# Redesigning a nanobody against a helix-hairpin-helix protein

The target is a helix-hairpin-helix DNA-binding motif class 1 domain-containing protein from Oceanospirillales, and the binder is a nanobody.

Target sequence: MKIWNTFVKAALLSIMLSAGSAFSADTPQTAVNINNASIEQLEKMNGIGASKAQAIIEYRLQHGNFAKVDDIVKVKGIGPTFLEKNRAWLSVE

Starting nanobody, the first parent sequence: QVQLQESGGGLVQAGGSLRLSCAVSGIISNLKYLYWYRQAPGKQRELVAIIFVGGSSPYADSAKGRFTISRDNTKNTVYLQMDNLKPEDTAVYYCNADRGDSLYWGQGTQVTVSS

Predicted complex (target, then binder):
């Protein structure tokens, strides 16, 4: 019984399915979606610690989803310098 | 790894109450944040209530005083108690969990409030 051919075929199918799911499901390929990011994804941005990451989530609770990336400066503790440095890494989609 | 399943939605008259449940596969205490969202027809999905790790439970202004988010760690379940329901509360309600590294979503449960 040679199962290595079965493993190769299953691995290729798994890679294709995993790549499809991870590739386009909920997150941008190169940017953090500030309307749909986990707390650790938010905390990986330069200048965003736990308190600012939580403030981003609380802003969405009170004001709804960010309509555009520039609105992140409305979050307490986040200002124009952060936006200037991080714009390429942010999305609302 | 984490699977969420909502239940308890349905049709209710204005002024009535519903309790939504969200069953969590795995240990609920390992999750960082627990959320309820809703999405009304033609609108974006919006946050309604949060449980933070420290146990605080902030609410959207539209939900304050009427909705209560809670969890039962022994049953691995998140609840949303909804009182004094209004037609504008009509939406699909989703529970959502942040494990820290990933977000997990349920399939949603329909809540319809008749006038």

Nobody has measured binding for any of these designs; the structures and effects described here all come from a structure prediction model. Residues are numbered sequentially along each chain.

## Gly100Arg and Ser102Val

Both replacements fell in CDR3, and together they are expected to hurt badly. In the parent sequence, the backbone of Gly100 hydrogen-bonded to the target's Ser38 and to the backbone of its Glu40, while Ser102 only grazed Ser38. The model found no reliable placement for the new design. Arg100 may have been too bulky for the space glycine left in this pose, though the pair was not separated. The parent sequence stayed in place.

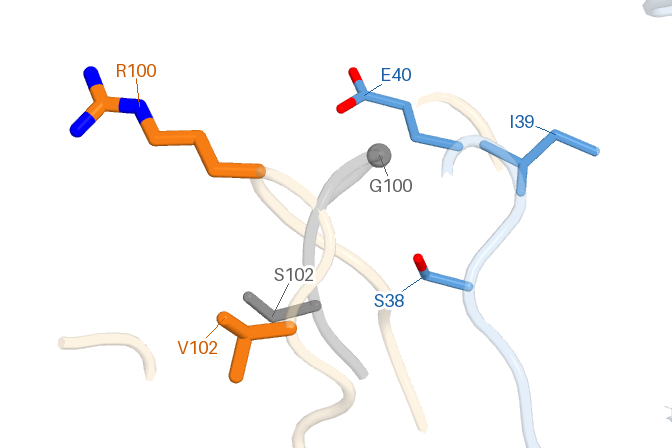
Gly100Arg and Ser102Val near target residues Ser38, Ile39 and Glu40, with the old side chains in gray, the new ones in orange and the target's residues in blue. Only one of the repeated predictions is pictured each time, with dashes for its possible hydrogen bonds; the text goes by what most predictions agree on, which may be fewer bonds.

## Tyr33Phe and Asp101Met

This design, with one replacement in CDR1 and one in CDR3, is predicted to be harmful. Tyr33 had packed against the target's Ile39 and Ile57; Phe33 kept only Ile39. Asp101 had made slight contact with Ser38, Glu40 and Gln41, whereas Met101 packed against Glu40, Gln41 and Lys44. The backbone bond from Gly100 to Glu40 was lost. A long, greasy methionine probably suits such polar neighbors poorly. Neither replacement was kept.

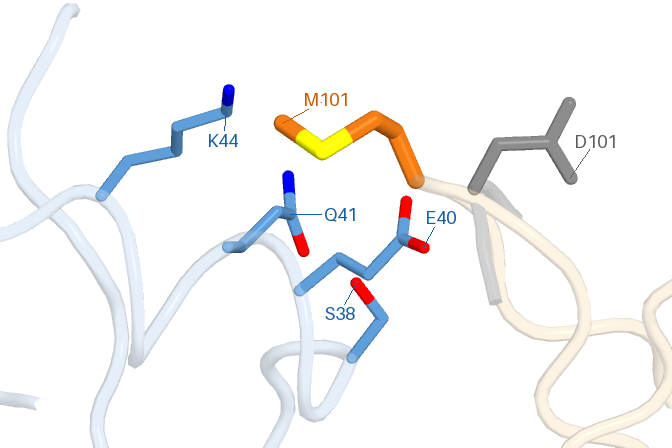
Asp101Met near target residues Ser38, Glu40, Gln41 and Lys44.

## Gly100Tyr and Asp101Gly

These neighboring CDR3 replacements are together expected to hurt a great deal. The backbones of Tyr100 and Gly101 both hydrogen-bonded to the target's Glu40, but the bond from residue 100 to Ser38 disappeared. The binder also shifted: Tyr35 gained a bond to the backbone of Ile39, while Leu47 let go of Arg60 and Phe52 of Glu58. The bulk of Tyr100 may have forced that move. The parent sequence was unchanged.

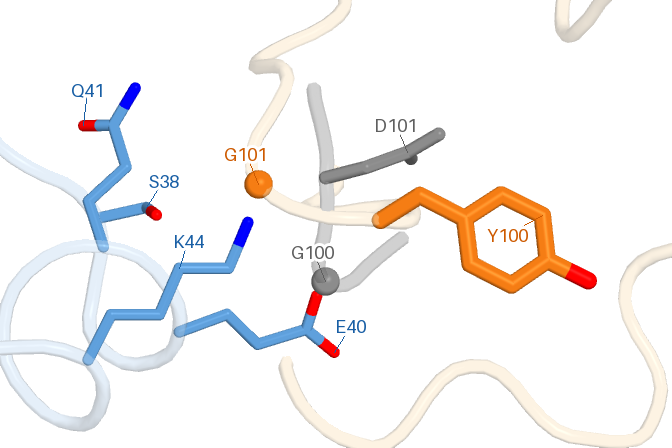
Gly100Tyr and Asp101Gly near target residues Ser38, Glu40, Gln41 and Lys44.

## Pro58Lys, Arg99Phe, Asp101Ala and Ser102Val

One replacement in CDR2 and three in CDR3 made up this design, which is predicted to be harmful. Lys58 did what its charge suggests, forming a salt bridge with the target's Glu58 while still packing on Leu61. Residue 99 had no steady contact before or after, and Ala101 only brushed Lys44. As the binder shifted, Ile50 lost Leu61 and Phe52 lost Gln54. The new salt bridge evidently did not make up for the other changes, and none of the four was carried forward.

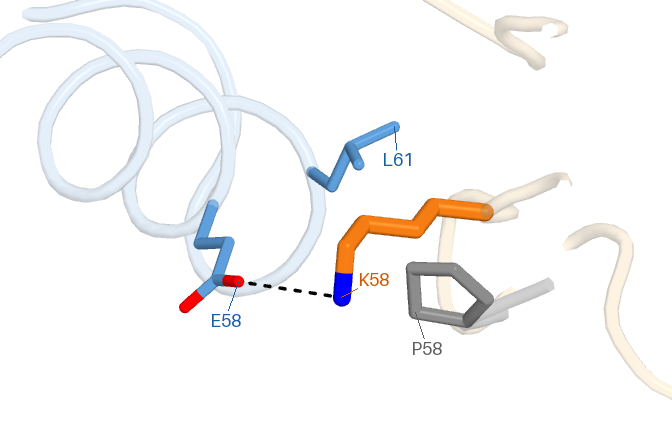
Pro58Lys near target residues Glu58 and Leu61.

## Tyr33Met and Leu103Ile

Pairing a CDR1 replacement with one in CDR3 is expected to hurt severely here. Yet Met33 still packed on the target's Ile39 and Ile57, as Tyr33 had, and Ile103 kept Asn36 and Ser38, losing only Ala37 from leucine's contacts. Farther off, Leu47 lost Arg60 and Phe52 lost Glu58. These modest changes do not account for so large a predicted drop. The parent sequence remained.

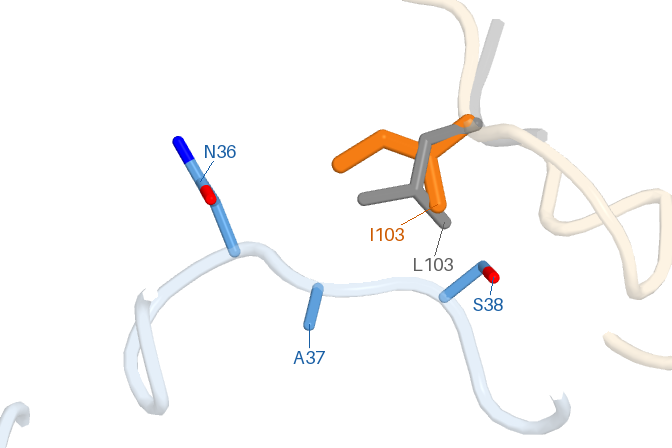
Leu103Ile near target residues Asn36, Ala37 and Ser38.

## Tyr59Asn and Asp98Asn

This design changed the end of CDR2 and the start of CDR3, and it is predicted to be harmful. In the parent sequence, the backbone of Tyr59 hydrogen-bonded to the target's Gln62, and the side chain of Asp98 bonded to the backbone of Ile39. Asn59 held nothing steadily, and Asn98 turned up against Ser51 and Gln54 in a quite different pose. Losing the negative charge at 98 may have weakened the original anchoring. Both replacements were dropped.

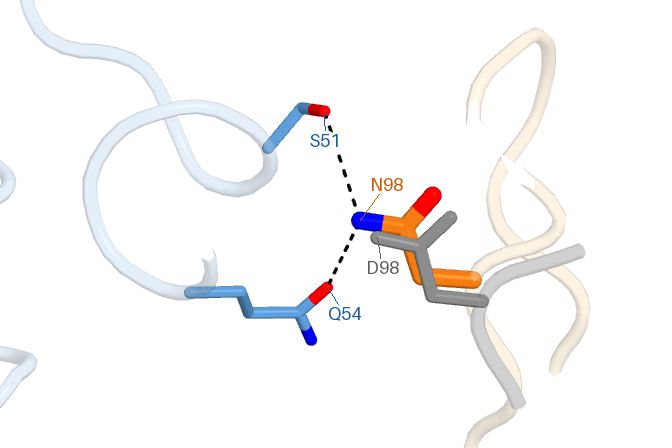
Asp98Asn near target residues Ser51 and Gln54.

## Ser29Gly, Pro58Leu, Gly100Arg and Leu103Asn

Spread over all three CDRs, these four replacements are together expected to help. Leu58 packed on the target's Glu58 as well as Leu61, Arg100 lightly touched Glu40, and Asn103 moved from Asn36, Ala37 and Ser38 to Gln41. Residue 29 made no steady contact in either design. In the shifted pose, Tyr33 reached Glu40, and Tyr35 packed on Ser38 and bonded to the backbone of Ile39. Leucine's flexible, nonpolar side chain plausibly suits Leu61, but no single replacement can claim the gain. All four entered the new parent sequence.

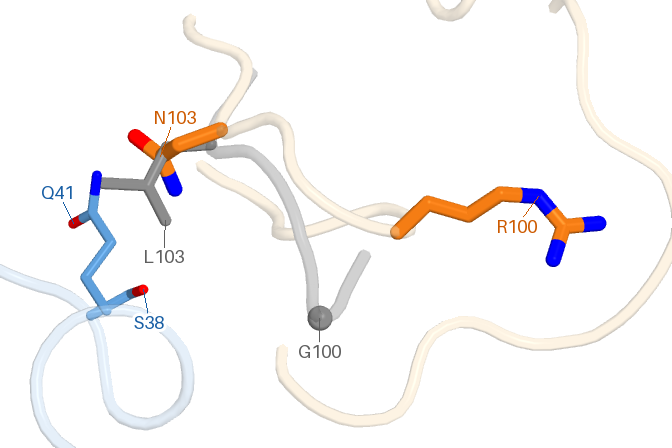
Leu103Asn and Gly100Arg near target residues Ser38 and Gln41.

## Tyr33His and Tyr35Asn

Replacing both CDR1 tyrosines is predicted to be very harmful. Tyr33 had packed on the target's Ile39 and Glu40; Tyr35 had packed on Ser38 and hydrogen-bonded to the backbone of Ile39. With His33 and Asn35, the model could no longer place the binder dependably. The loss of aromatic surface is a likely reason, although the two positions were not tested apart. The parent sequence kept its tyrosines.

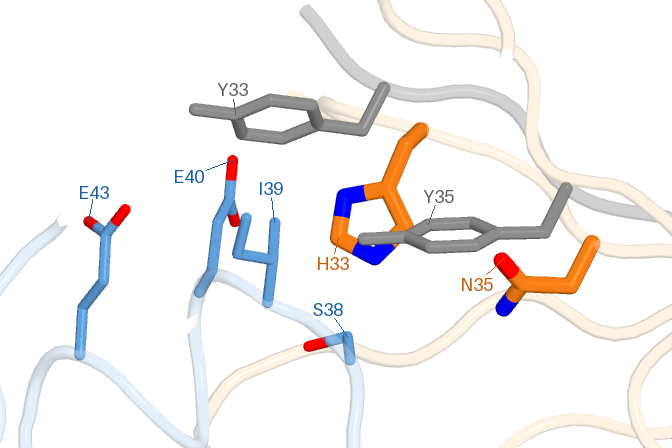
Tyr33His and Tyr35Asn near target residues Ser38, Ile39, Glu40 and Glu43.

## Leu58Ile and Arg100Leu

This design, altered in CDR2 and CDR3, is expected to hurt badly. Leu58 had packed on the target's Glu58 and Leu61, and Arg100 had sat lightly against Glu40. The new design had no trustworthy pose, so its contacts cannot be compared. Leu100 gives up a positive charge near an acidic residue, which may have mattered, but the change from leucine to isoleucine could also have contributed. Neither was adopted.

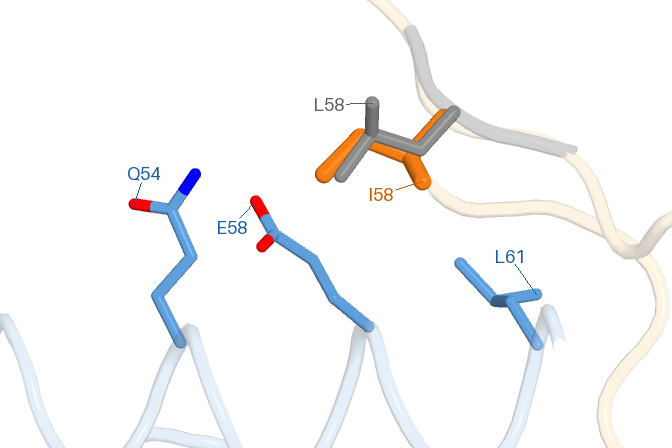
Leu58Ile near target residues Gln54, Glu58 and Leu61.

## Ile50Gly and Asn103Val

Here a CDR2 and a CDR3 replacement are jointly predicted to be very harmful. Ile50 had made slight contact with the target's Ile39 and Leu61, and Asn103 had packed on Gln41. The model gave no dependable placement for the new design. Glycine removes all the nonpolar surface that isoleucine offered, a probable cost, though Val103 may share the blame. The parent sequence stood.

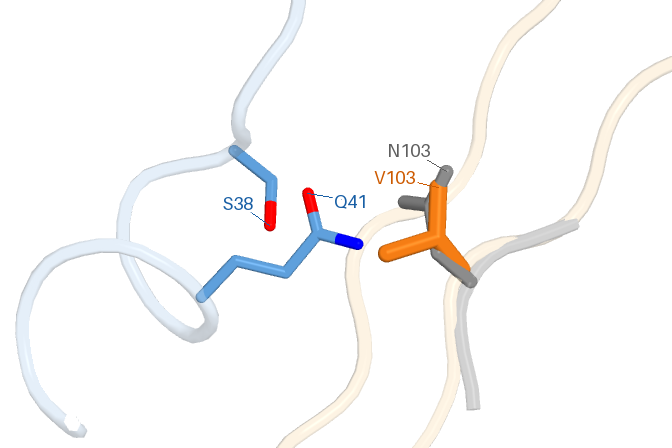
Asn103Val near target residues Ser38 and Gln41.

## Tyr35Phe and Asp101Tyr

The outlook for this CDR1 and CDR3 pair is poor: it is expected to hurt severely. Tyr35 had used its side chain to hydrogen-bond to the backbone of the target's Ile39, and Asp101 had formed a salt bridge with Lys44. Phenylalanine lacks the hydroxyl needed for the first, and tyrosine the charge needed for the second. Either loss could be involved, and the binder's position became uncertain. Both replacements were discarded.

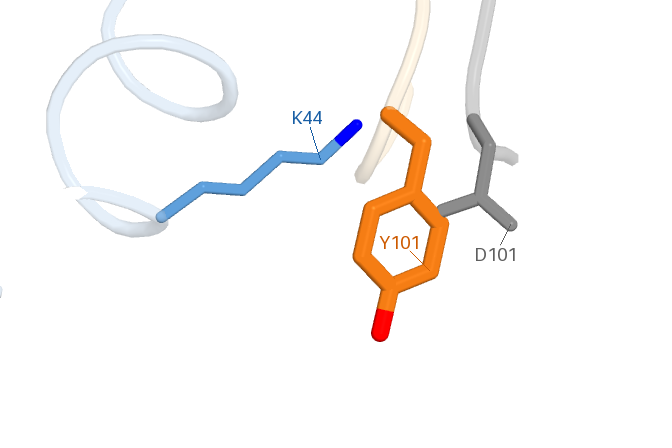
Asp101Tyr near target residue Lys44.

## Tyr33Met, Tyr59Trp, Asp98Ala and Asp101Asn

With replacements in all three CDRs, this design is predicted to be harmful. Met33 kept the target's Ile39 but lost Glu40, while Trp59 touched Leu61 as faintly as Tyr59 had. Asp98 had hydrogen-bonded to Ser38 and packed on Glu40, despite their like charges; Ala98 merely skimmed that area. Asn101 replaced a salt bridge to Lys44 with a hydrogen bond. Alanine's inability to make the bond to Ser38 may be part of the cost. Nothing was carried forward.

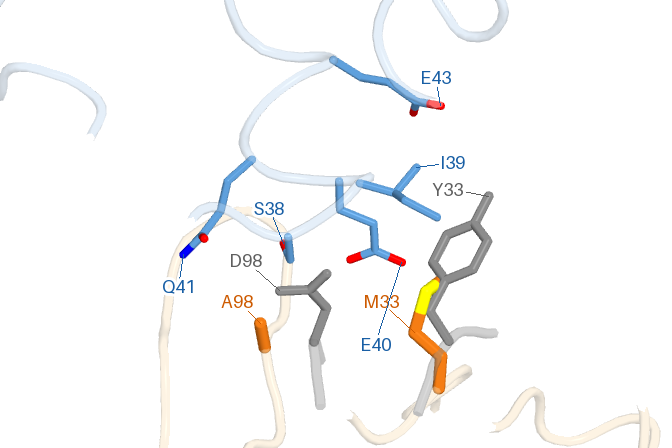
Asp98Ala and Tyr33Met near target residues Ser38, Ile39, Glu40, Gln41 and Glu43.

## Tyr35Met and Tyr59Phe

This design, changed in CDR1 and CDR2, is expected to hurt a great deal. Met35 packed on the target's Ile39 and Ile57 but gave up Ser38 and the hydrogen bond to the backbone of Ile39. Phe59 kept the same faint touch on Leu61, and Tyr33 gained a bond to the backbone of Glu40. The missing polar group at 35 is the likelier problem, since contact at 59 hardly changed. The parent sequence was retained.

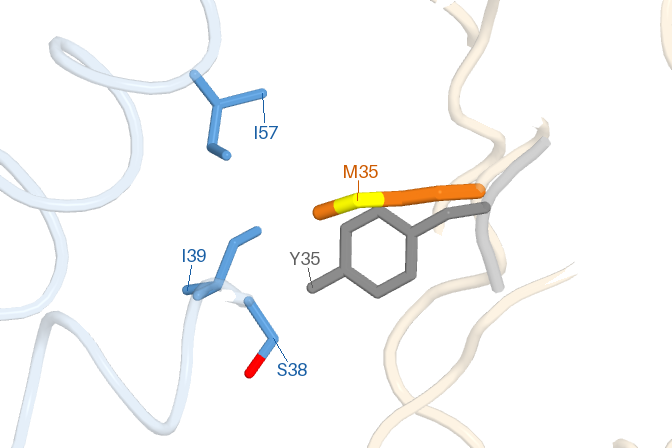
Tyr35Met near target residues Ser38, Ile39 and Ile57.

## Leu34Met and Ser56Lys

Combining a CDR1 and a CDR2 replacement is predicted to be helpful. Residue 34 had no steady contact with the target before or after, and Lys56 added only a light touch on Gln54. Elsewhere, Ile50 packed on Ile57, and the backbone of Asp101 gained a hydrogen bond to Lys44. The direct contacts do not show which replacement mattered. Both became part of the new parent sequence.

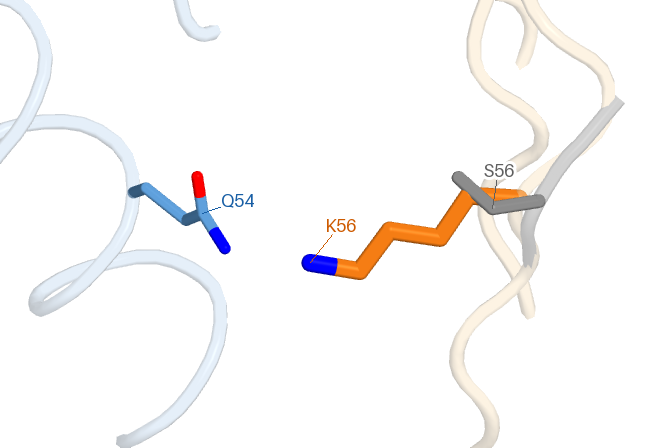
Ser56Lys near target residue Gln54.

## Leu58Phe, Tyr59Asn, Asp98Leu and Arg100Asp

This design changed two CDR2 and two CDR3 residues, and it is expected to hurt badly. The parent sequence had Leu58 on the target's Glu58 and Leu61, Asp98 bonded to Ser38, and Arg100 beside Glu40. No reliable arrangement survived. Asp100 would bring a negative charge toward acidic Glu40, a plausible source of repulsion, but the other three changes cannot be excluded. All were rejected.

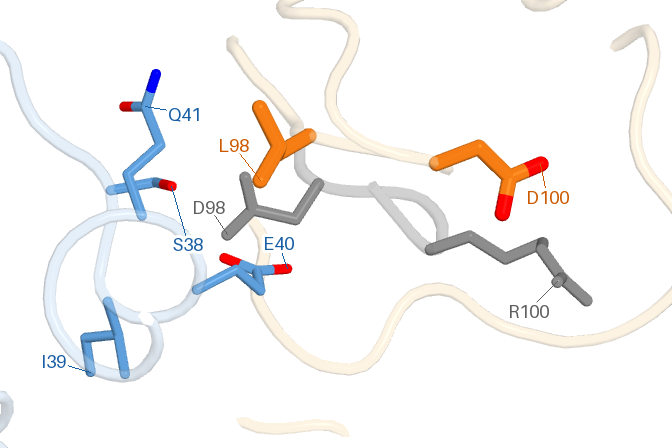
Asp98Leu and Arg100Asp near target residues Ser38, Ile39, Glu40 and Gln41.

## Asn30Pro and Asp101Ala

One replacement in CDR1 and one in CDR3 are together predicted to be harmless. Residue 30 had no steady contact in either design. Ala101 lost the salt bridge to the target's Lys44 but still packed on it, and its backbone hydrogen-bonded to Glu40 and Gln41. Those backbone bonds may have offset the lost charge. With no predicted advantage, the parent sequence was left alone.

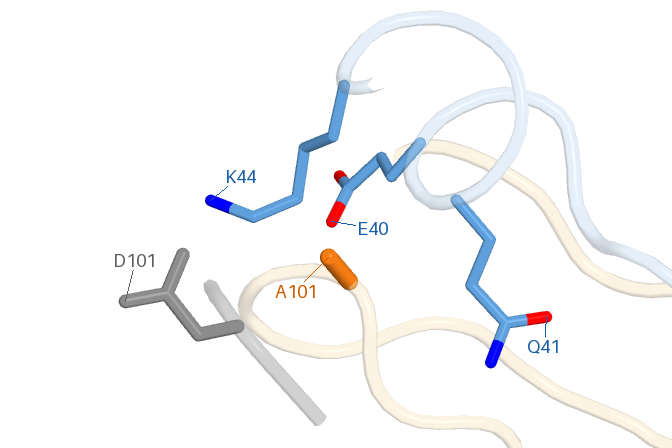
Asp101Ala near target residues Glu40, Gln41 and Lys44.

## Leu31Ile, Lys56Ser, Arg99His and Asp101Ala

This four-part design, touching every CDR, should make no real difference. Residue 31 stayed clear of the target, Ser56 gave up the light touch on Gln54, and His99 grazed Glu40 much as Arg99 had. Ala101 again lost the salt bridge, while its backbone bonded to Glu40 and Lys44. Those bonds offer a similar possible explanation for the tolerance. The parent sequence, including Lys56, continued unchanged.

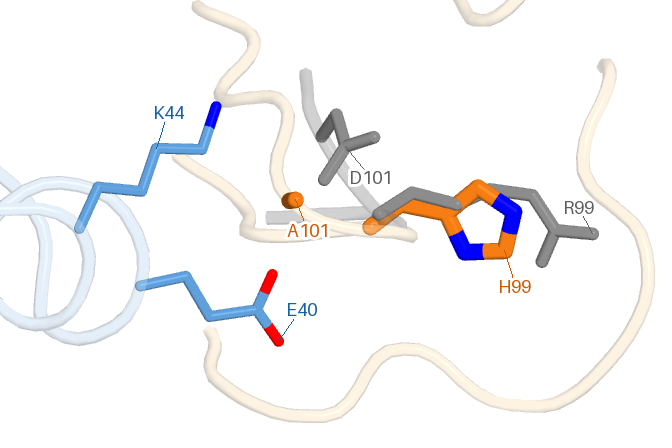
Asp101Ala and Arg99His near target residues Glu40 and Lys44.

## Tyr33Met and Asn103Ser

A CDR1 replacement joined one in CDR3, and the result is predicted to be very harmful. Tyr33 had packed on the target's Ile39 and Glu40, and Asn103 on Gln41. The modelled binder lost any dependable position. Serine is shorter than asparagine and may not reach Gln41 as well, but Met33 is an equally possible culprit. Neither change was accepted.

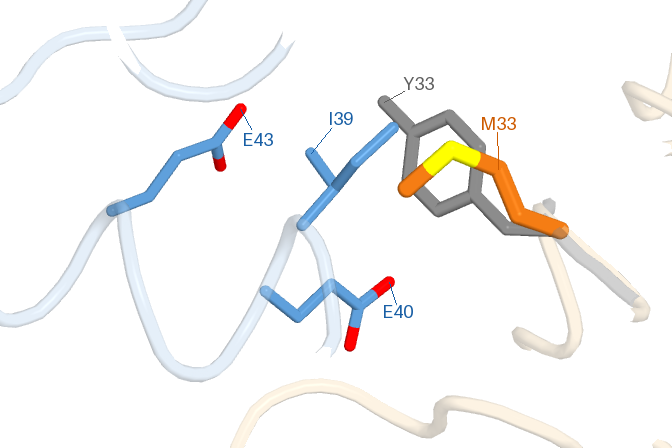
Tyr33Met near target residues Ile39, Glu40 and Glu43.

## Arg99Val and Asp101Ala

These two CDR3 replacements are together expected to help. Val99 gave up a faint touch on the target's Glu40 and made no steady contact. Ala101 traded the salt bridge with Lys44 for backbone hydrogen bonds to Glu40 and Lys44. Because Ala101 made the same bonds in a design predicted to be merely harmless, contacts alone do not explain the gain. Both replacements were adopted.

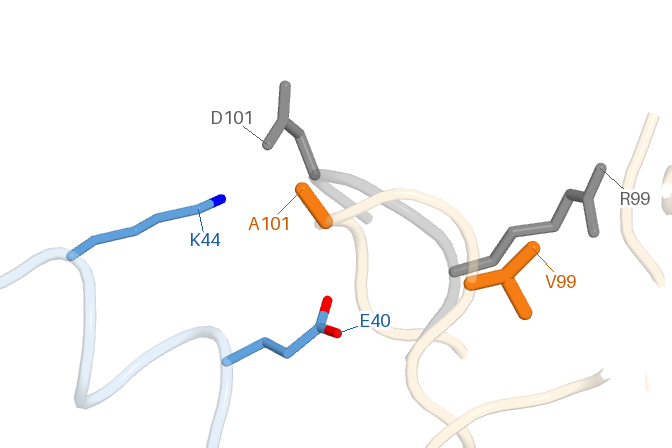
Asp101Ala and Arg99Val near target residues Glu40 and Lys44.

## The final design

This last parent sequence is the best of the run, and it is predicted to be far better than the starting nanobody. It carries Ser29Gly, Leu34Met, Ser56Lys, Pro58Leu, Arg99Val, Gly100Arg, Asp101Ala and Leu103Asn.

Final sequence: QVQLQESGGGLVQAGGSLRLSCAVSGIIGNLKYMYWYRQAPGKQRELVAIIFVGGKSLYADSAKGRFTISRDNTKNTVYLQMDNLKPEDTAVYYCNADVRASNYWGQGTQVTVSS

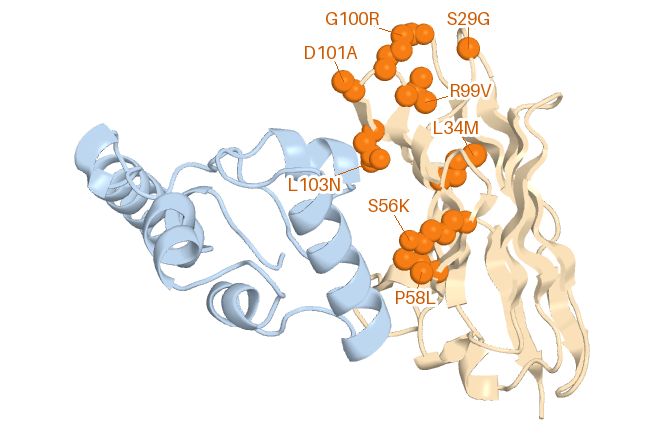
The whole final complex, with the target in pale blue, the binder in pale orange and the side chains that differ from the start as orange spheres.

## What this target wants from a binder

The predictions favor a binder that meets a mixed surface: nonpolar Ile39, Ile57 and Leu61 beside polar or charged Ser38, Glu40, Gln41 and Lys44.

In CDR1, they favor tyrosine at 33 and 35. Every design that replaced either one fared worse, though always alongside another change. Tyr35 has the clearer role, pairing an aromatic ring with a hydrogen bond to the backbone of Ile39. Lys32, never varied, forms a modelled salt bridge with Glu40.

In CDR2, nonpolar side chains suit Ile50 and Leu58, which face the isoleucines and Leu61. Glycine at 50, and lysine, isoleucine or phenylalanine at 58, appeared only in losing combinations.

In CDR3, Asp98 is favored over asparagine, alanine or leucine, apparently for its polar contacts, even with Glu40 nearby. Asn103 suits Gln41 and Ser38. Arg100 depends on context: it appeared in a losing design in the original pose and a winning one after the shift. Position 101 tolerates alanine in the later designs, where its backbone does the bonding, while bulky methionine and tyrosine appeared only in losing pairs.

The predictions warn most against stripping polar groups from Tyr35 or Asp98, and against assuming that a new contact, even a salt bridge, will improve the whole interface.